Client: The target is adenylate kinase from a Candidatus Daviesbacteria bacterium. The site mixes greasy side chains with charged ones and exposed backbone, so how does a binder cover the nonpolar parts without leaving polar groups unpaired?

The target sequence is: MSYRIFFIGVAGSGKGTQAKPLAQFLGIPYVGTGEILRSKASENSEEGLWIKDILDQGQLVPDEKMAQLVEKRLREKDCQNGFVLDGYPRTLNQIKLFDPRFSEVFYLELPDEEAIKRMQVRGRSDDNPETVAERIRLFHQETEPITDYYRKQGILHVIDGRPIVEVIQANIRGIL

The starting minibinder, of 80 residues, is: HLSREERRAYLEGKLARLQAKHESERKIYVDMYLRRAEAIANGRDSDPGAVTKEELDDQFEKPRPIFLRIRETRAQIAAL

Backbone model:
């Protein structure tokens, strides 16, 4: 059986801080959509230039293309025995287009007030509390359908994101 | 020969017992992980009686078979 793991969490929840050591411990790749897009955007190709233009404008890559890129990446040899995926899926439509068939989904949960604090400390371009609050609101709006989907499958694990890194990692690994 | 209701009750009881055992093994792992992390931070991870990496890795493997049986049992309940 392979570990096919997805992490959900608001910016500042520490999902990358948990996901990368977990992937290393399990001996499977960490796959981030940011890396997929940057790698594709660096190619000297018509598609690469198009994706670079989208990213430079701060826009989202269309669902069909994102699903295609993720599927291609997950079919590579290093992902055959499992992976930790970050940043996909972001919508139910993406799941319909390509389902990574996760074995476990971890939701790192923070109270909104804690998320605001962490984003303000770590964010550089958006010091405005109203902008941070709007990003948190959008995160919940986008995330609720995804967490409901995986909860119904019985693979969603809600993890308290407030403790120190070691406690969170221990709780995640204890579920596996 | 069990009725559908009797089969459901049997499977739900089995599920509850598996969930309890899984939770027990998970808690042991979490405790061992945190004790080892503290020992490393204080330079005592080589002391006699400290949780070793091998012991922690062995305990990591104990919940997984139970979790797989939980998944199978849930599928059986869903198929009723």
């Amino acid at each position: 059986m392979s570990y096919r793991i997805f992490f959900i969490g608001v910016a500042g929840s520490g999902k990358g801080t948990q996901a990368k050591p977990l992937a290393q411990f399990l001996g499977i790749p960490y796959v981030g959509t940011g890396e997929i897009l940057r790698s594709k955007a660096s190619e000297n190709s018509e598609e690469g230039l198009w994706i670079k233009d989208i990213l430079d404008q701060g826009q989202l890559v269309p669902d069909e293309k994102m699903a295609q890129l993720v599927e291609k990446r997950l079919r590579e040899k290093d992902c055959q025995n499992g992976f930790v995926l970050d940043g996909y899926p972001r919508t139910l439509n993406q799941i319909k287009l390509f389902d990574p068939r996760f074995s476990e989904v971890f939701y790192l949960e923070l109270p909104d007030e804690e998320a605001i604090k962490r984003m303000q400390v770590r964010g550089r371009s958006d010091d405005n509390p109203e902008t941070v609050a709007e990003r948190i609101r959008l995160f919940h709006q986008e995330t609720e359908p995804i967490t409901d989907y995986y909860r119904k499958q019985g693979i969603l694990h809600v993890i308290d994101g407030r403790p120190i890194v070691e406690v969170i990692q221990a709780n995640i690994r204890g579920i596996l | 020969h069990l009725s559908r209701e009797e089969r459901r009750a049997y499977l739900e009881g089995k599920l509850a017992r598996l969930q309890a055992k899984h939770e027990s093994e998970r808690k042991i792992y979490v405790d061992m992980y945190l004790r080892r992390a503290e020992a490393i931070a204080n330079g005592r991870d080589s002391d006699p009686g400290a949780v070793t990496k091998e012991e922690l890795d062995d305990q990591f493997e104990k919940p997984r078979p139970i979790f797989l049986r939980i998944r199978e049992t849930r599928a059986q309940i869903a198929a009723l």

Consultant: It uses two helices. Helix 1 lies along the target's C-terminal helix, while helix 2 reaches both ends of the target chain and its Phe25, Leu26 and Glu104. All structures and outcomes here are computed rather than measured, and real binding may differ.

Client: The first round is Y33I. Binder Tyr33, in helix 1, rests against target Gln169, Ala170 and Arg173. How does binding compare with the starting design?

Consultant: It is predicted to be far worse. No reliable bound arrangement emerges, so the new contacts are unknown. Short, branched isoleucine probably cannot replace the ring's broad face. The start remains the running best.

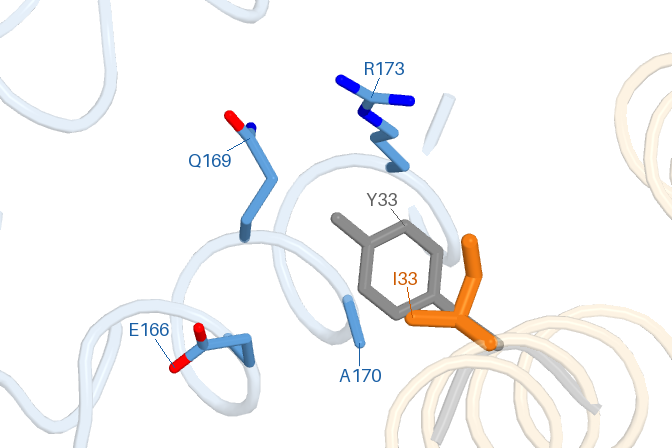
Y33I laid onto the earlier design's pose, with the old side chain gray, the new one orange, and target Glu166, Gln169, Ala170 and Arg173 blue. The close-ups each come from a single predicted structure, whose polar contacts are dashed; only those that persist from model to model count as bonds in the text.

Client: Binder Leu68, in helix 2, touches target Met1. Should L68F be considered a downgrade?

Consultant: No, the prediction is essentially a lateral move. Phenylalanine still touches only Met1, so its extra surface apparently goes unused. The edit is not kept.

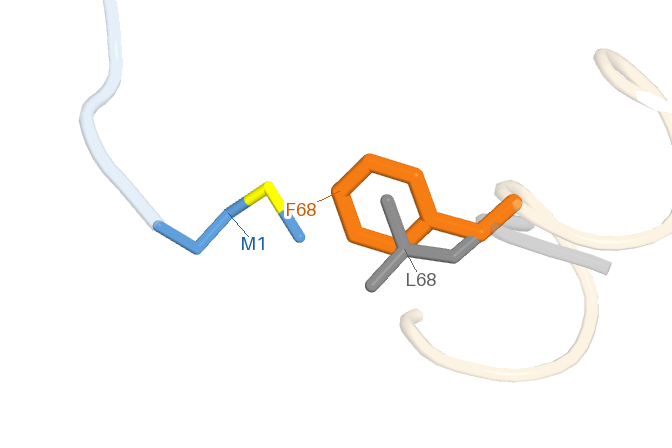
L68F beside target Met1.

Client: Y33W replaces the binder tyrosine lying on target Gln169, Ala170 and Arg173. Will the target be bound less tightly?

Consultant: Yes, far less tightly in the model, which cannot place this variant with confidence. Aromaticity alone seems insufficient. Since isoleucine also loses, tyrosine's particular shape or its hydroxyl may matter.

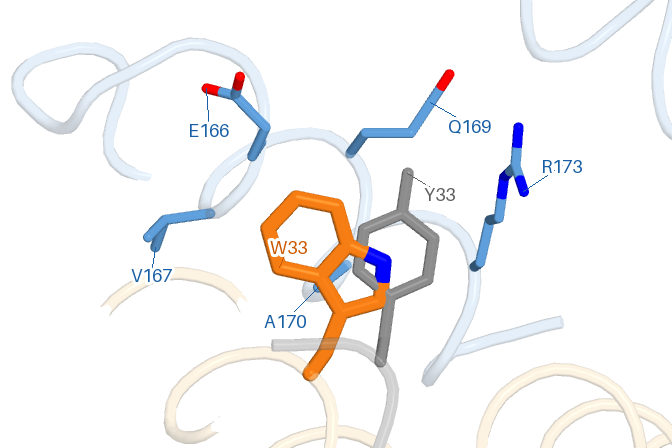
Y33W with target Glu166, Val167, Gln169, Ala170 and Arg173.

Client: Binder Phe60, in helix 2, nestles against target Phe25, Leu26, Arg173 and Leu176. Is binding preserved with F60M?

Consultant: No, predicted binding is greatly reduced, and the docking becomes uncertain. Methionine is hydrophobic too, but a flexible chain probably fills this patch less well than a rigid ring.

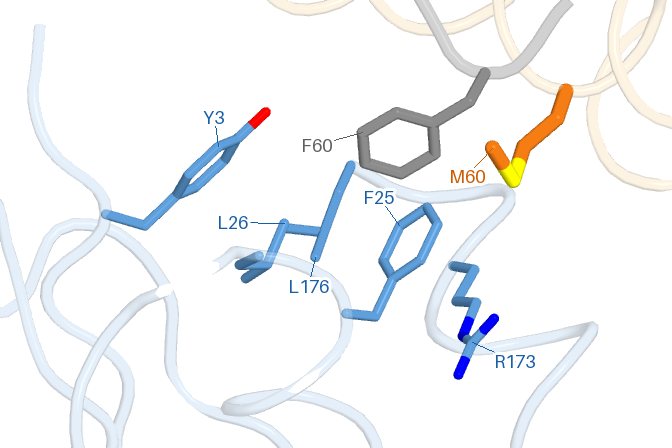
F60M among target Tyr3, Phe25, Leu26, Arg173 and Leu176.

Client: Binder Pro63, in helix 2, only grazes target Gly174 and Leu176. Quick check on P63G: gain, loss, or wash?

Consultant: A large predicted gain, making this the running best. Glycine merely brushes target Leu176, but binder Phe67 now reaches target Ile175 and Leu176. Meanwhile, binder Arg26 leaves target Ile175, and binder Phe60 leaves target Arg173. Proline lacks the backbone NH used in helical hydrogen bonds, so removing its ring may let the helix settle differently.

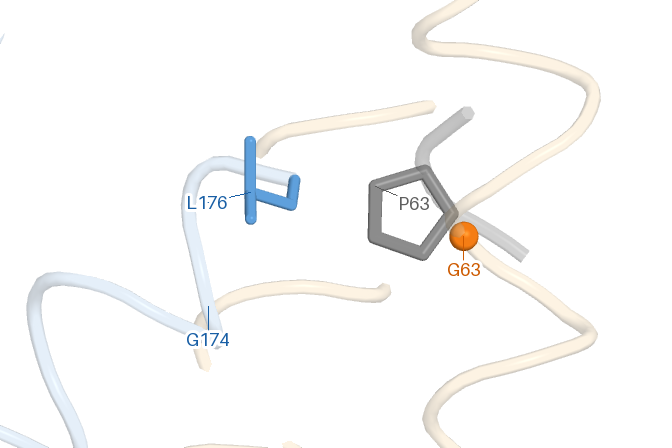
P63G near target Gly174 and Leu176.

Client: Binder Val30, in helix 1, sits on target Ala170. Following V30L, how does binding compare with the running best?

Consultant: It is expected to be far worse. Leucine keeps target Ala170 and adds Asn171, so the contacts alone don't explain the loss. Perhaps the longer side chain crowds two closely fitted helices. Valine stays.

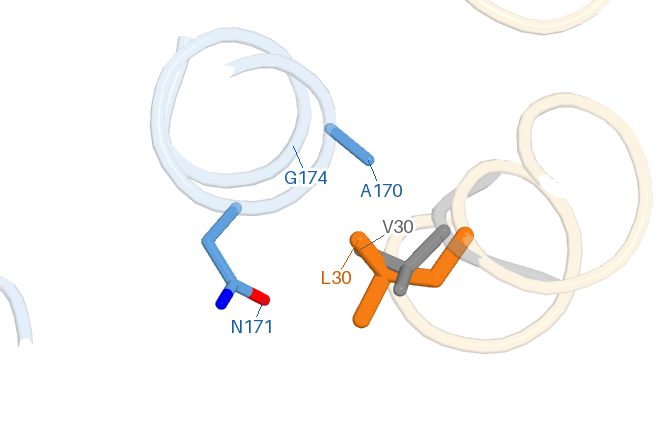
V30L facing target Ala170, Asn171 and Gly174.

Client: Binder Phe60 now contacts target Phe25 and Leu176. Would F60V count as a downgrade?

Consultant: Yes, a large predicted downgrade, with no dependable placement on the target. Valine is probably too short to span the patch, and its branching near the backbone suits helices poorly.

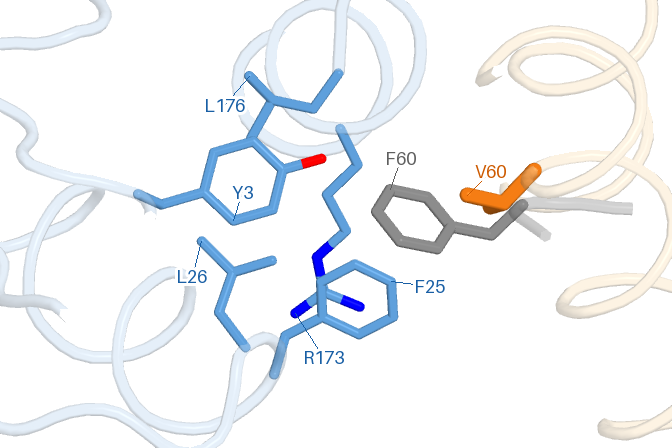
F60V with target Tyr3, Phe25, Leu26, Arg173 and Leu176.

Client: Binder His22, in helix 1, leans on target Ile175 and hydrogen-bonds to its backbone. Will the target be held less tightly after H22M?

Consultant: Yes, much less tightly, by prediction. Methionine touches target Leu176 but cannot replace the hydrogen bond, a likely cause. Elsewhere, binder Tyr29 loses target Gly174, and binder Phe67 loses target Ile175. Binder Arg71 also gives up its salt bridge with target Glu104 and approaches the target's similarly charged Arg4.

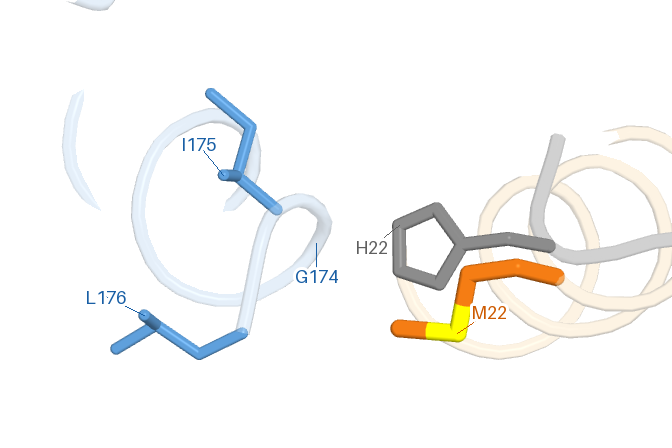
H22M beside target Gly174, Ile175 and Leu176.

Client: Binder Phe67, in helix 2, lies against target Tyr3, Glu104, Ile175 and Leu176. Does F67R preserve binding?

Consultant: No, modelled binding is reduced. Arginine forms a salt bridge with target Glu104 and a hydrogen bond to target His157, while binder Arg26 regains target Ile175. The new polar links must compete with water, and apparently don't repay the lost ring packing.

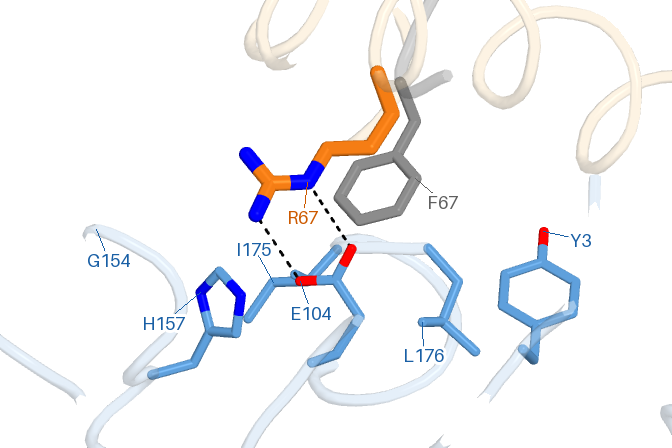
F67R among target Tyr3, Glu104, Gly154, His157, Ile175 and Leu176.

Client: F60A changes the binder residue that meets target Phe25 and Leu176. Gain, loss, or wash?

Consultant: A large computed loss. Alanine makes no consistent target contact. Binder Arg26 picks up target Ile175, but binder Tyr33 loses target Glu166 and Gln169, and binder Ala37 loses Glu166 too. Together with methionine and valine, this suggests that the ring anchors the wider interface.

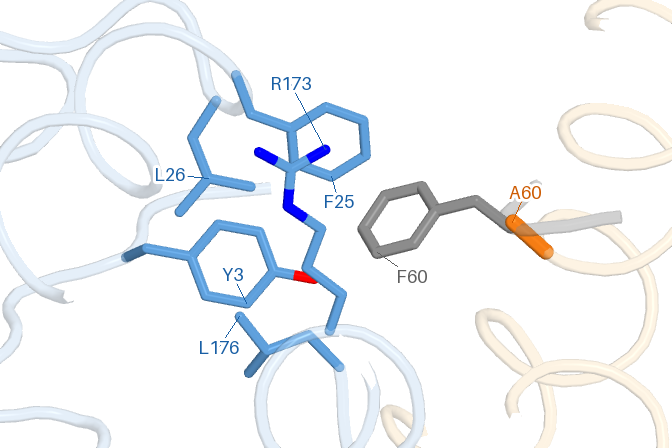
F60A with target Tyr3, Phe25, Leu26, Arg173 and Leu176.

Client: This round puts L68F on the design carrying P63G, where binder Leu68 touches target Met1. How does it compare with the running best?

Consultant: It is predicted to bind better, and becomes the running best. The ring now covers target Met1, Ser2 and Tyr3. Binder His22 leaves target Ile175, and both it and binder Arg26 hydrogen-bond to the backbone of target Leu176. Binder Tyr29 loses target Gly174 but gains a hydrogen bond to target Arg173. Only P63G separates this from the earlier neutral attempt, so it probably positions helix 2 where the ring is useful.

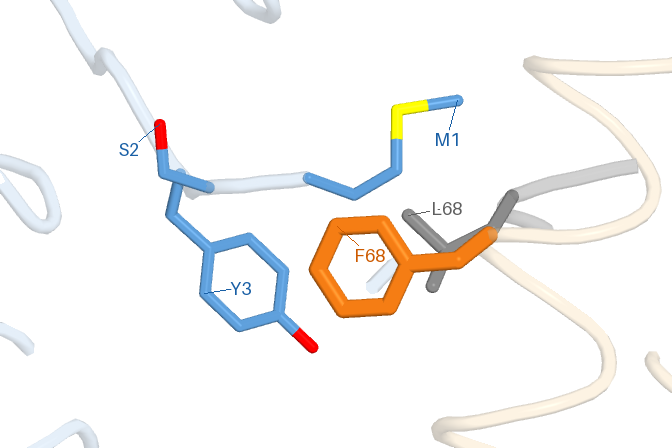
L68F alongside target Met1, Ser2 and Tyr3.

Client: Binder Leu34, in helix 1, contacts target Val167 and Ala170. Is L34F a downgrade?

Consultant: Yes, a predicted downgrade. Phenylalanine touches the same residues, while binder Ala37 loses target Glu166, perhaps because the added bulk nudges the helix away. Binder Arg64 gains target Tyr3. Binder Arg71 trades its hydrogen bond to the backbone of target Ser2 for the salt bridge with target Glu104, and moves away from target Arg4. Those shifts evidently don't compensate.

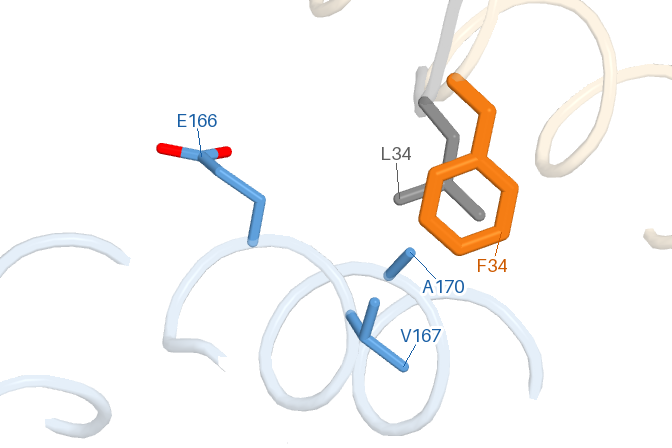
L34F facing target Glu166, Val167 and Ala170.

Client: In the running best, binder Arg64 on helix 2 just skims target Tyr3 and Leu26. Will R64W loosen binding?

Consultant: Yes, it is expected to be far looser. Tryptophan hardly reaches target Tyr3. Binder His22 returns to target Ile175, and binder Arg71 to target Glu104, but binder Arg26 and Tyr29 lose their hydrogen bonds, and binder Phe60 loses target Leu26. The bulky ring may shift the binder while contributing little itself.

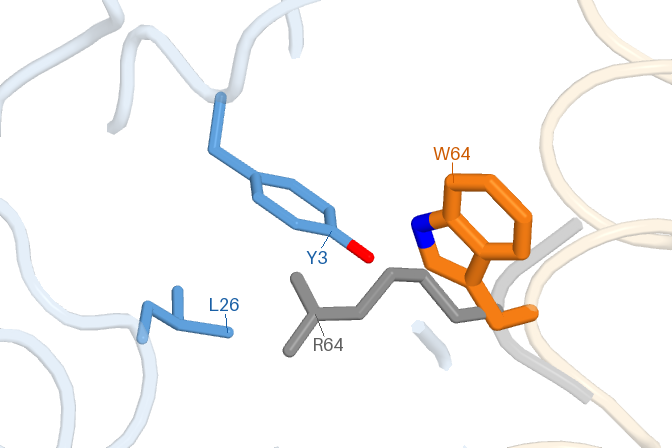
R64W near target Tyr3 and Leu26.

Client: Binder Glu72, in helix 2, has only glancing contact with target Met1. Is binding preserved with E72K?

Consultant: Yes, essentially preserved in the prediction. Lysine is just as peripheral, which probably explains why reversing the charge matters so little. The edit is not carried forward.

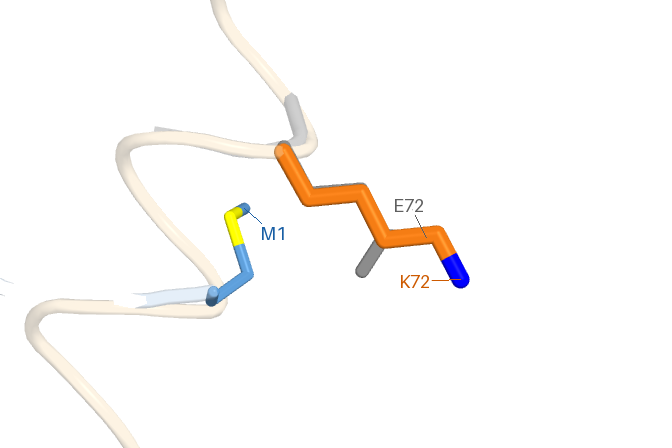
E72K beside target Met1.

Client: Binder His22 currently hydrogen-bonds to the backbone of target Leu176. Is H22R a gain, loss, or wash?

Consultant: A predicted loss. Arginine bonds to the backbone of target Ile175 instead. Since methionine also loses, this position seems to favor hydrogen bonding combined with histidine's compact shape.

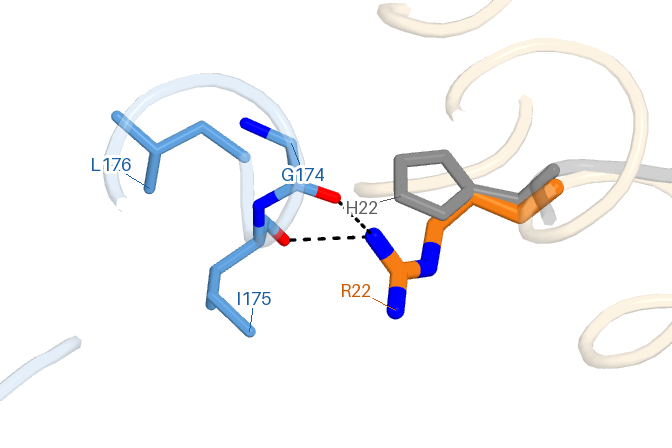
H22R with target Gly174, Ile175 and Leu176.

Client: Which design comes out best overall?

Consultant: P63G+L68F, which has a confidently modelled interface and is predicted to bind far better than the start.

Its sequence is: HLSREERRAYLEGKLARLQAKHESERKIYVDMYLRRAEAIANGRDSDPGAVTKEELDDQFEKGRPIFFRIRETRAQIAAL

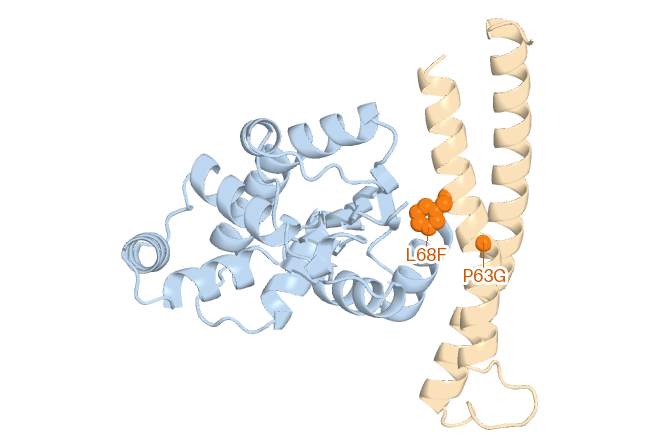
The whole final complex, with the target pale blue, the binder pale orange, and the P63G+L68F positions as orange spheres.

Client: So what does this target want from a binder?

Consultant: On binder helix 2, the predictions favor phenylalanines: Phe60 against target Phe25, Leu26 and Leu176, Phe67 between the target's chain ends, and Phe68 on its N-terminus. That last ring helps only once glycine replaces binder Pro63, though other replacements there are untested.

On binder helix 1, they favor Tyr33 along the target's C-terminal helix, modestly sized Val30 and Leu34 against target Ala170, and His22 bonding to the target's terminal backbone. Binder Arg26 and Tyr29 add hydrogen bonds, although no edit tests them directly.

They argue against extra bulk at binder positions 30, 34 and 64, isoleucine or tryptophan at 33, and giving up the rings at 22, 60 or 67. Charge at 72 matters little, and a salt bridge to target Glu104 does not ensure better predicted binding. Close fit appears to count for more.